Engineer: The target is a bacterial universal stress protein: MSFQRILIAVDDDPIAAHAADVGIGLARSLQAQVALVHSIDPSPIFTPESGVEATELALRAAQEGARLMADFRAKLPAESHVLQFIPQGAPGDEIVRAAKEWEADLIVVGSHGRRGLTRTLVGSVAEAVMRKSPCPILVVRAKE

The starting binder is a nanobody: EVQLVESGGGLVQAGGSLRLSCVASGIILDRNLLAWYRQPPGNERDWVATILDDSTGYADSVKGRFTVSRDNAKNTLYLQMNSLEPEDTATYYCWDGYRVIWGQGTLVTVSS

Modelled complex:
């Protein structure tokens, strides 16, 4: 049976939220296992004086990511075992890493992330995942 | 299948030392954002220390006394606690920020 381990990329922007809803809906229809991934990109968060301040910022971002994950987790049955991944690093690379680690057989991403909403059909994160993914990918566009 | 298990807690007199361990199974801790938290009796869970790659951070109340470290070969996070005070009495929790999982905790009691 195809698509039994579905990795869903989540973020707080509307396109990412829609993609997560589509992915969750698909997983429910297929009775698939779900993992959620939210990558924290350190480059826009960290200052040049990393170290003490870097760990504090990374921790705050991870706590915020966990709260976001809980919102999306709540859309799945309470009894289901839903894995969560909150990597620190470039989103495209980290989504692929999580997929490889968990042996996902489908990755669900939005067409755009928090950046690049104004000029392309496919954002940099979705493009990177498409290029590097170990498995099929579902790219979800904005709903009109 | 993914688990964090803390150990090394116990009863110690003020001024003493303990080393806590957090052993992971089902995940690799290398490169993960990792933290120690503690929950004093009747209180909320408080942040203690964080490690990300080679960078560490500490709560003001433990700076200079506690050291967080990891041993990637043993897939283990450590908390070395020196100069313990009665106010350090708490259940200590390991937290992995990559998988967003907690250990079940290990109790540290510091007597006067």
């Amino acid at each position: 049976m195809s698509f039994q381990r579905i990795l869903i990329a989540v973020d707080d922007d509307p396109i990412a939220a829609h993609a997560a809803d589509v992915g969750i809906g698909l997983a429910r229809s297929l009775q698939a296992q779900v993992a959620l991934v939210h990558s924290i990109d350190p480059s826009p968060i960290f200052t040049p004086e990393s170290g003490v301040e870097a760990t504090e910022l990374a921790l705050r971002a991870a706590q915020e990511g966990a709260r976001l994950m809980a919102d999306f987790r709540a859309k799945l049955p309470a009894e289901s075992h839903v894995l969560q991944f909150i990597p620190q690093g470039a989103p495209g690379d980290e989504i692929v890493r999580a997929a490889k680690e968990w042996e996902a057989d489908l990755i669900v991403v939005g067409s755009h992330g928090r950046r690049g909403l104004t000029r392309t059909l496919v954002g940099s994160v979705a493009e990177a995942v498409m290029r590097k993914s170990p498995c099929p990918i579902l790219v979800v566009r904005a709903k009109e | 299948e993914v688990q964090l298990v803390e150990s090394g807690g116990g009863l110690v007199q003020a001024g003493g030392s303990l080393r806590l361990s957090c052993v992971a199974s089902g995940i690799i801790l290398d490169r993960n954002l990792l933290a120690w938290y503690r929950q004093p009796p009747g209180n909320e869970r408080d942040w203690v220390a964080t490690i990300l790659d080679d960078s560490t951070g500490y709560a003001d109340s433990v700076k200079g006394r506690f050291t967080v470290s990891r041993d990637n070969a043993k897939n283990t996070l450590y908390l070395q606690m020196n100069s313990l005070e009665p106010e350090d009495t708490a259940t200590y929790y390991c937290w992995d920020g990559y998988r967003v999982i907690w250990g079940q905790g290990t109790l540290v009691t510091v007597s006067s």

How does it sit?

Analyst: Numbering runs sequentially along each chain, without an antibody scheme. The binder's CDR3 lies along the target's L83–P87 stretch, with Y98 making a backbone hydrogen bond to target I86. Binder L33, W47 and W95 gather around L59 on a target helix, while binder Y37 hydrogen-bonds to target Q63. Binder R31 forms a salt bridge with target E94. All structures and outcomes here are model predictions, untested by experiment.

Engineer: The first variant combines G97N and Y98F in CDR3. G97 grazes target I86; Y98 rests against target F85, P87 and R97 and hydrogen-bonds to E101. What happens to binding?

Analyst: It is predicted to become much weaker, and the variant cannot be placed reliably. Phenylalanine lacks the hydroxyl that can bond to E101, and asparagine adds bulk, so either could be responsible.

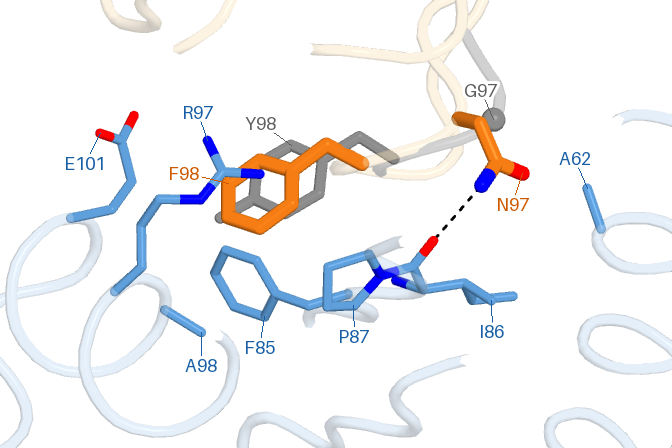
Y98F and G97N near target F85, I86, P87 and E101, with old side chains gray, new ones orange and target residues blue. Each close-up shows one of several predicted models, with close polar atoms joined by dashes; only those that persist from model to model count as bonds in the text.

Engineer: Take L33V in CDR1 with L52V in CDR2. L33 touches target A58, L59 and Q88, and L52 touches F46 and Q88. Is this a gain in affinity?

Analyst: Yes, predicted affinity improves, making this the running best. V33 keeps its partners and adds target A62, though V52 loses F46. Binder W95 and V100 also reach target A62 and A66, so the shorter side chains may let the binder settle against the helix.

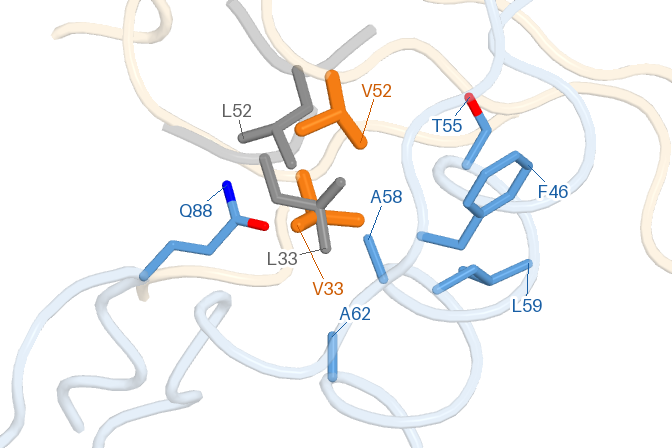
L33V and L52V near target F46, A58, L59, A62 and Q88.

Engineer: How is binding affected by V33Y with Y98F? V33 sits against the target helix, and Y98 bonds to target E101.

Analyst: Very negatively, in the prediction, with no dependable pose. Tyrosine may be too large for valine's place, though the missing hydroxyl at 98 could also matter.

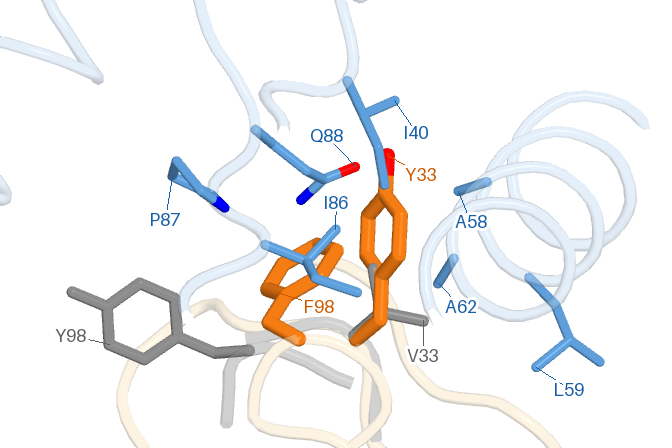
V33Y and Y98F, laid onto the earlier pose, near target A58, L59, A62, I86 and P87.

Engineer: Are G97A and V100H likely to be harmful? G97 skims target I86, and V100 touches target A66, Q84 and I86.

Analyst: No, they are predicted to be beneficial, and both carry forward. H100 keeps valine's partners and A97 brushes target A62 and I86, while binder V33 loses helix contacts. Alanine might steady the loop, but the contacts don't explain the gain.

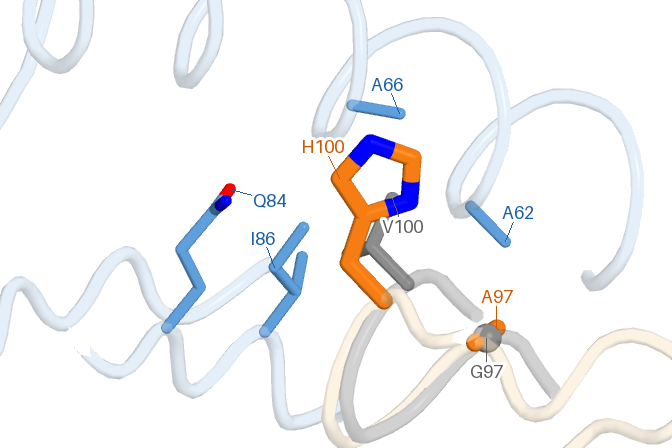
G97A and V100H near target A62, A66, Q84 and I86.

Engineer: How do G57R and Y98W alter recognition? G57, in CDR2, lightly touches target T55, while Y98 meets target F85, P87 and E101.

Analyst: Predicted recognition worsens sharply, and no reliable pose emerges. Both changes add bulk, so crowding at either site is plausible.

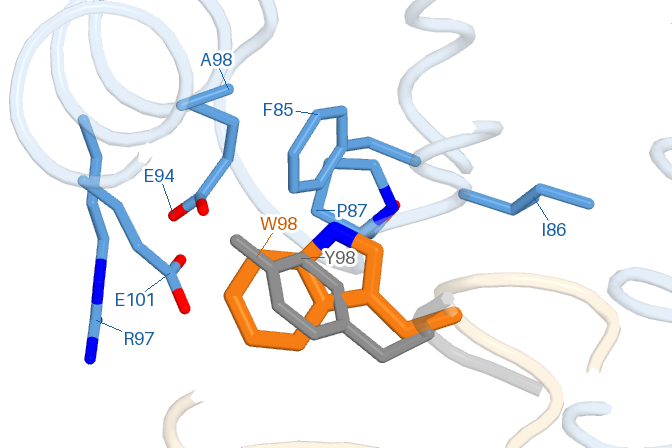
Y98W near target F85, I86, P87 and E101.

Engineer: Classify the effect of V52W with D54G, both in CDR2. V52 only grazes target A58, and D54 has no lasting contact.

Analyst: Predicted binding increases, and this becomes the running best. W52 spreads over target I45, F46, A54 and A58 and hydrogen-bonds to Q88. Binder N32 also gains hydrogen bonds to target Q88 and the I86 backbone. Tryptophan plausibly suits this greasy patch with a polar edge, though G54 might help by loosening the loop.

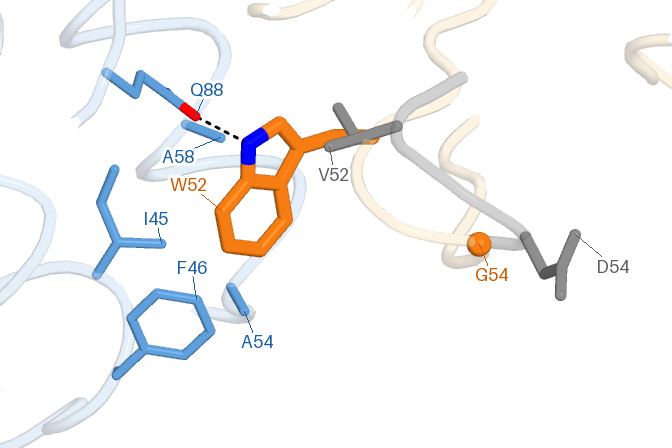
V52W and D54G near target I45, F46, A54, A58 and Q88.

Engineer: What follows from L29N with A97N? L29, in CDR1, has no steady partner, and A97 brushes target A62 and I86.

Analyst: Binding is predicted to weaken greatly. N29 just reaches target R97. N97 touches target A62 and bonds to the I86 backbone, but binder N32 loses its bonds to I86 and Q88. The new amide may displace an existing partner.

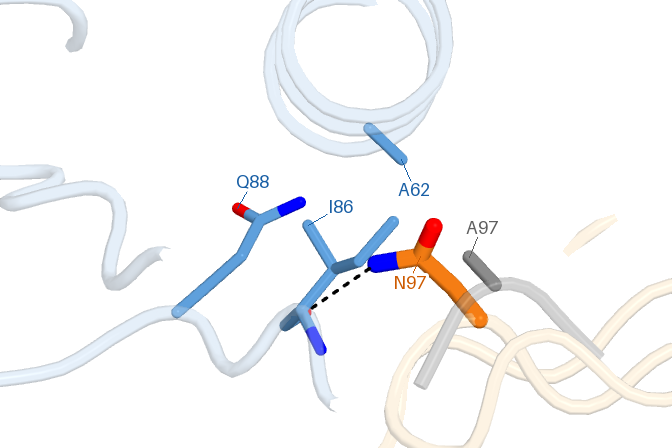
A97N near target A62, I86 and Q88.

Engineer: Does W52F with A97Q raise affinity? W52 covers the patch around target F46 and bonds to Q88; A97 lies near target I86.

Analyst: No, modelled affinity falls steeply. F52 loses target A54 and the Q88 bond. Q97 bonds to target Q88 and the I86 backbone, while binder N32 loses its I86 bond. The smaller ring, competition with N32, or both could be the cost.

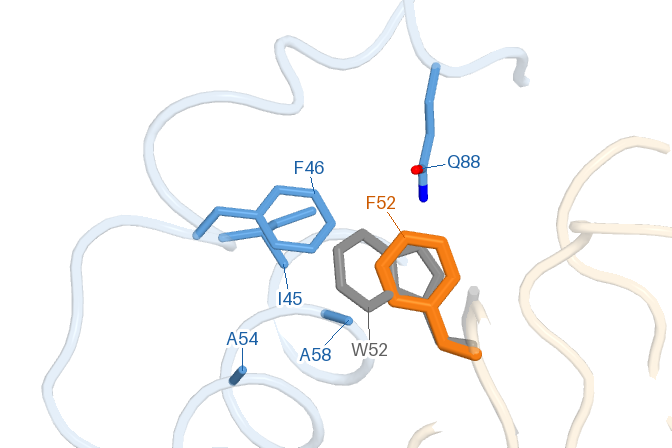
W52F near target I45, F46, A54, A58 and Q88.

Engineer: How does binding respond to R31P with Y98R? R31, in CDR1, pairs with target E94, and Y98 lies along target F85 to P87.

Analyst: The predicted effect is strongly negative. P31 has no steady partner, and binder N32 loses its bonds. R98 keeps the backbone bond and forms a salt bridge with target E101, but leaves F85 and sits near the target's positive R97. The new salt bridge apparently cannot cover the losses.

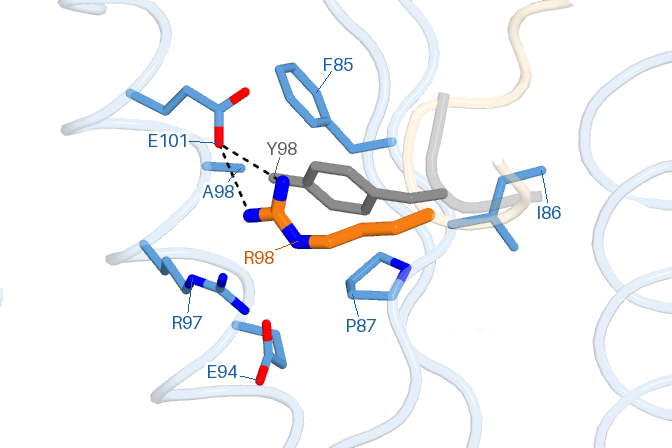
Y98R near target F85, P87, R97 and E101.

Engineer: Would R31H with N32R hurt? R31 holds the bridge to target E94, and N32 bonds to target I86 and Q88.

Analyst: Yes, they are predicted to be very harmful. Neither new residue keeps a stable contact, and binder W52 loses its bond to target Q88. Histidine is probably too short for the bridge, and arginine too long for asparagine's niche.

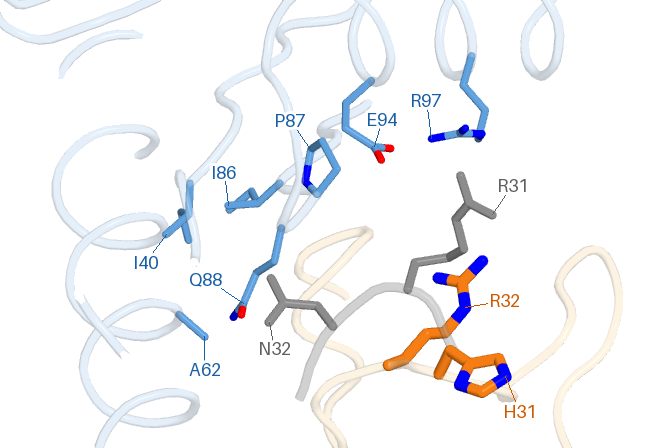
R31H and N32R near target I86, Q88, E94 and R97.

Engineer: What do W52K and R99Y do to recognition? W52 fills the patch by target F46; R99, in CDR3, touches target F85 and bonds to the Q84 backbone.

Analyst: It is predicted to worsen greatly. K52 retains only target A58, and binder N32 loses its contacts. Y99 keeps target F85 but trades the Q84 bond for one to E101. A charged, flexible lysine seems a poor cover for a hydrophobic surface.

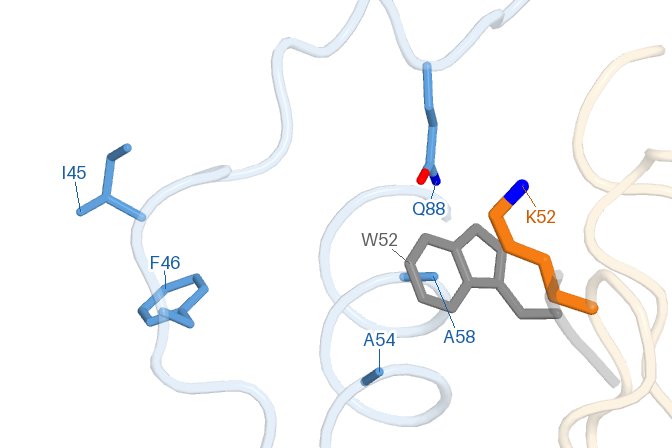
W52K near target I45, F46, A54, A58 and Q88.

Engineer: Is binding increased, decreased or unchanged by T50D with R99Y? T50, in CDR2, skims target T55 and L59, and R99 bonds to the target's Q84 backbone.

Analyst: Greatly decreased, by prediction, with no trustworthy pose. Burying aspartate beside a leucine could be costly, as could giving up arginine's bond.

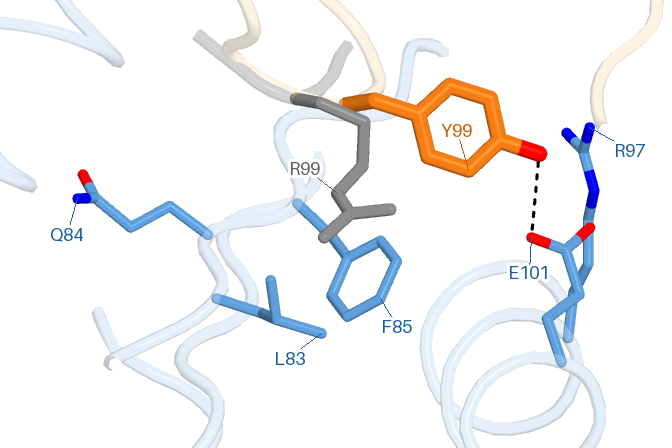
R99Y near target L83, Q84, F85 and E101.

Engineer: What consequence do R31I and A97N have? R31 pairs with target E94, and A97 lightly meets target A62 and I86.

Analyst: Expected binding is much weaker, and the placement is uncertain. Isoleucine cannot form a salt bridge, and asparagine may again intrude on binder N32.

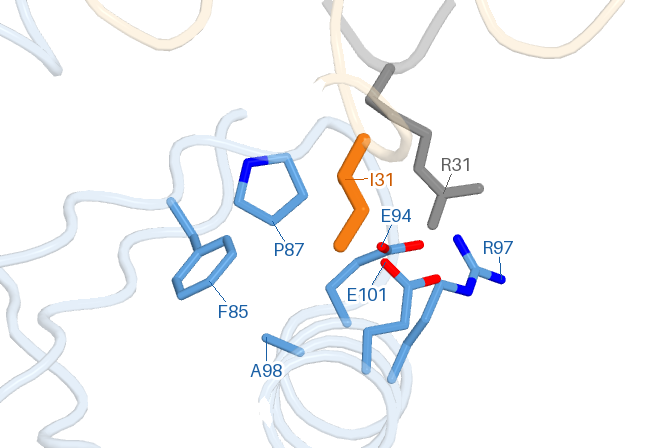
R31I near target E94 and R97.

Engineer: Is V33S with D53S a gain in affinity? V33 now touches target A58, L59 and A62, while D53, in CDR2, grazes target F46.

Analyst: No, predicted affinity drops far, without a credible pose. Serine probably offers the helix too little hydrophobic surface, though D53 might be supporting its loop.

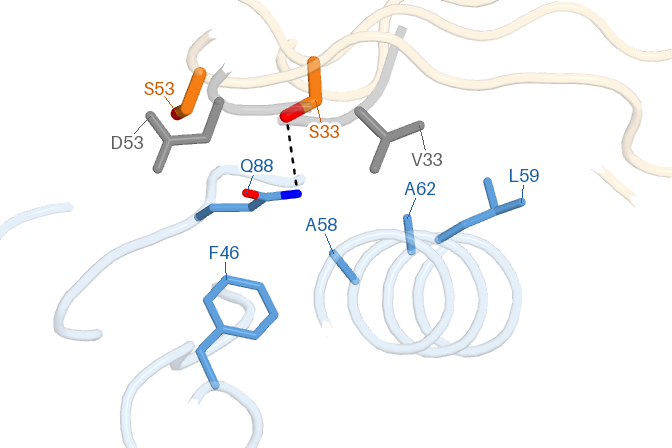
V33S and D53S near target F46, A58, L59 and A62.

Engineer: How is binding affected by R31K with Y98F? The old residues engage target E94 and E101, respectively.

Analyst: Very negatively, the prediction says. K31 finds no steady partner despite keeping the charge, so arginine's reach or shape may matter. F98 keeps the backbone bond but loses target E101, which binder R99 picks up. Binder N32 loses its contacts too.

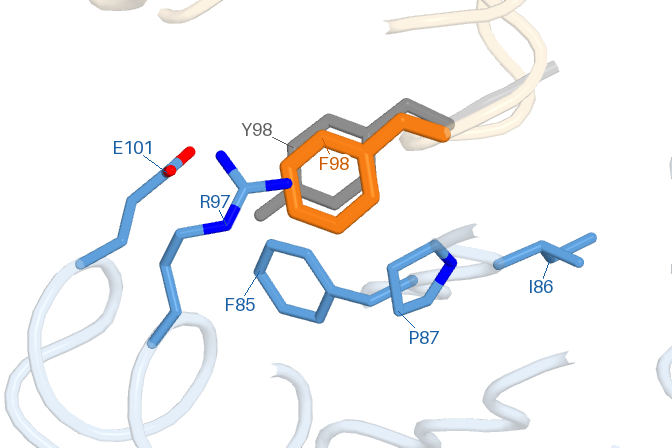
Y98F near target F85, I86, P87, R97 and E101.

Engineer: Are N32V and W95V likely to do harm? N32 bonds to target I86 and Q88; W95, in CDR3, rests against target A62 and Q63.

Analyst: Yes, the predicted harm is large, and the binder takes a different pose. V32 merely brushes target Q88, and V95 target L59. Losing both hydrogen bonds and a broad ring plausibly unseats it.

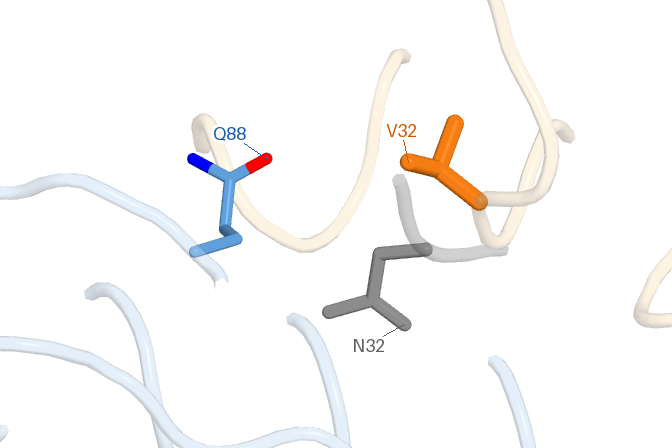
N32V near target Q88, with the old binder laid onto the new pose.

Engineer: How do R31N and Y98F alter recognition? Again, R31 pairs with target E94 and Y98 with target E101.

Analyst: Modelled recognition is far worse. N31 has no lasting contact, F98 loses E101, and binder N32 lets go. Binder D30 gains a salt bridge to target R97, which seems insufficient compensation.

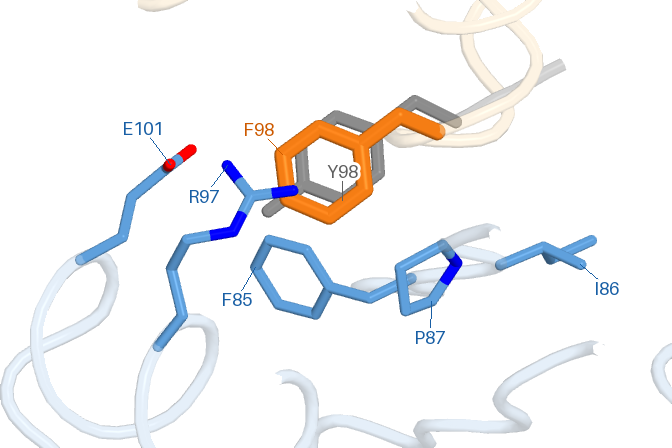
Y98F near target F85, I86, P87, R97 and E101.

Engineer: Which design is best overall?

Analyst: The one carrying L33V, L52W, D54G, G97A and V100H. It is predicted to bind far better than the start, with a confidently modelled interface.

Its sequence is: EVQLVESGGGLVQAGGSLRLSCVASGIILDRNVLAWYRQPPGNERDWVATIWDGSTGYADSVKGRFTVSRDNAKNTLYLQMNSLEPEDTATYYCWDAYRHIWGQGTLVTVSS

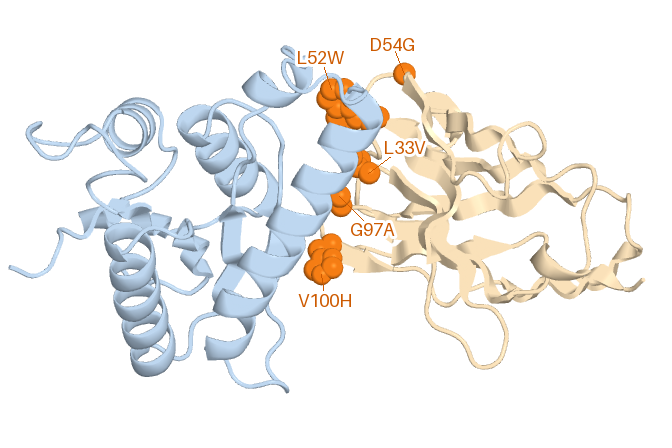
The whole final complex, with the target pale blue, the binder pale orange and side chains that differ from the start as orange spheres.

Engineer: What does this target want from a binder?

Analyst: The changes came in pairs, so individual preferences are inferences. The predictions favor tryptophan at binder position 52, covering target I45 and F46 and bonding to Q88. Against the target helix they favor a compact hydrophobic residue at 33, alongside binder Y37, W47 and W95.

Along the target's Q84–Q88 stretch, they favor binder N32, Y98 and R99 for hydrogen bonding, with a small residue at 97 and histidine accepted at 100. Binder R31 and the Y98 hydroxyl suit the target's acidic E94 and E101.

They argue against replacing R31 or Y98, even conservatively, and against amides at 97, bulky or polar residues at 33, and charge at 50 or 52. New bonds that come at the expense of binder N32's contacts are not predicted to pay off.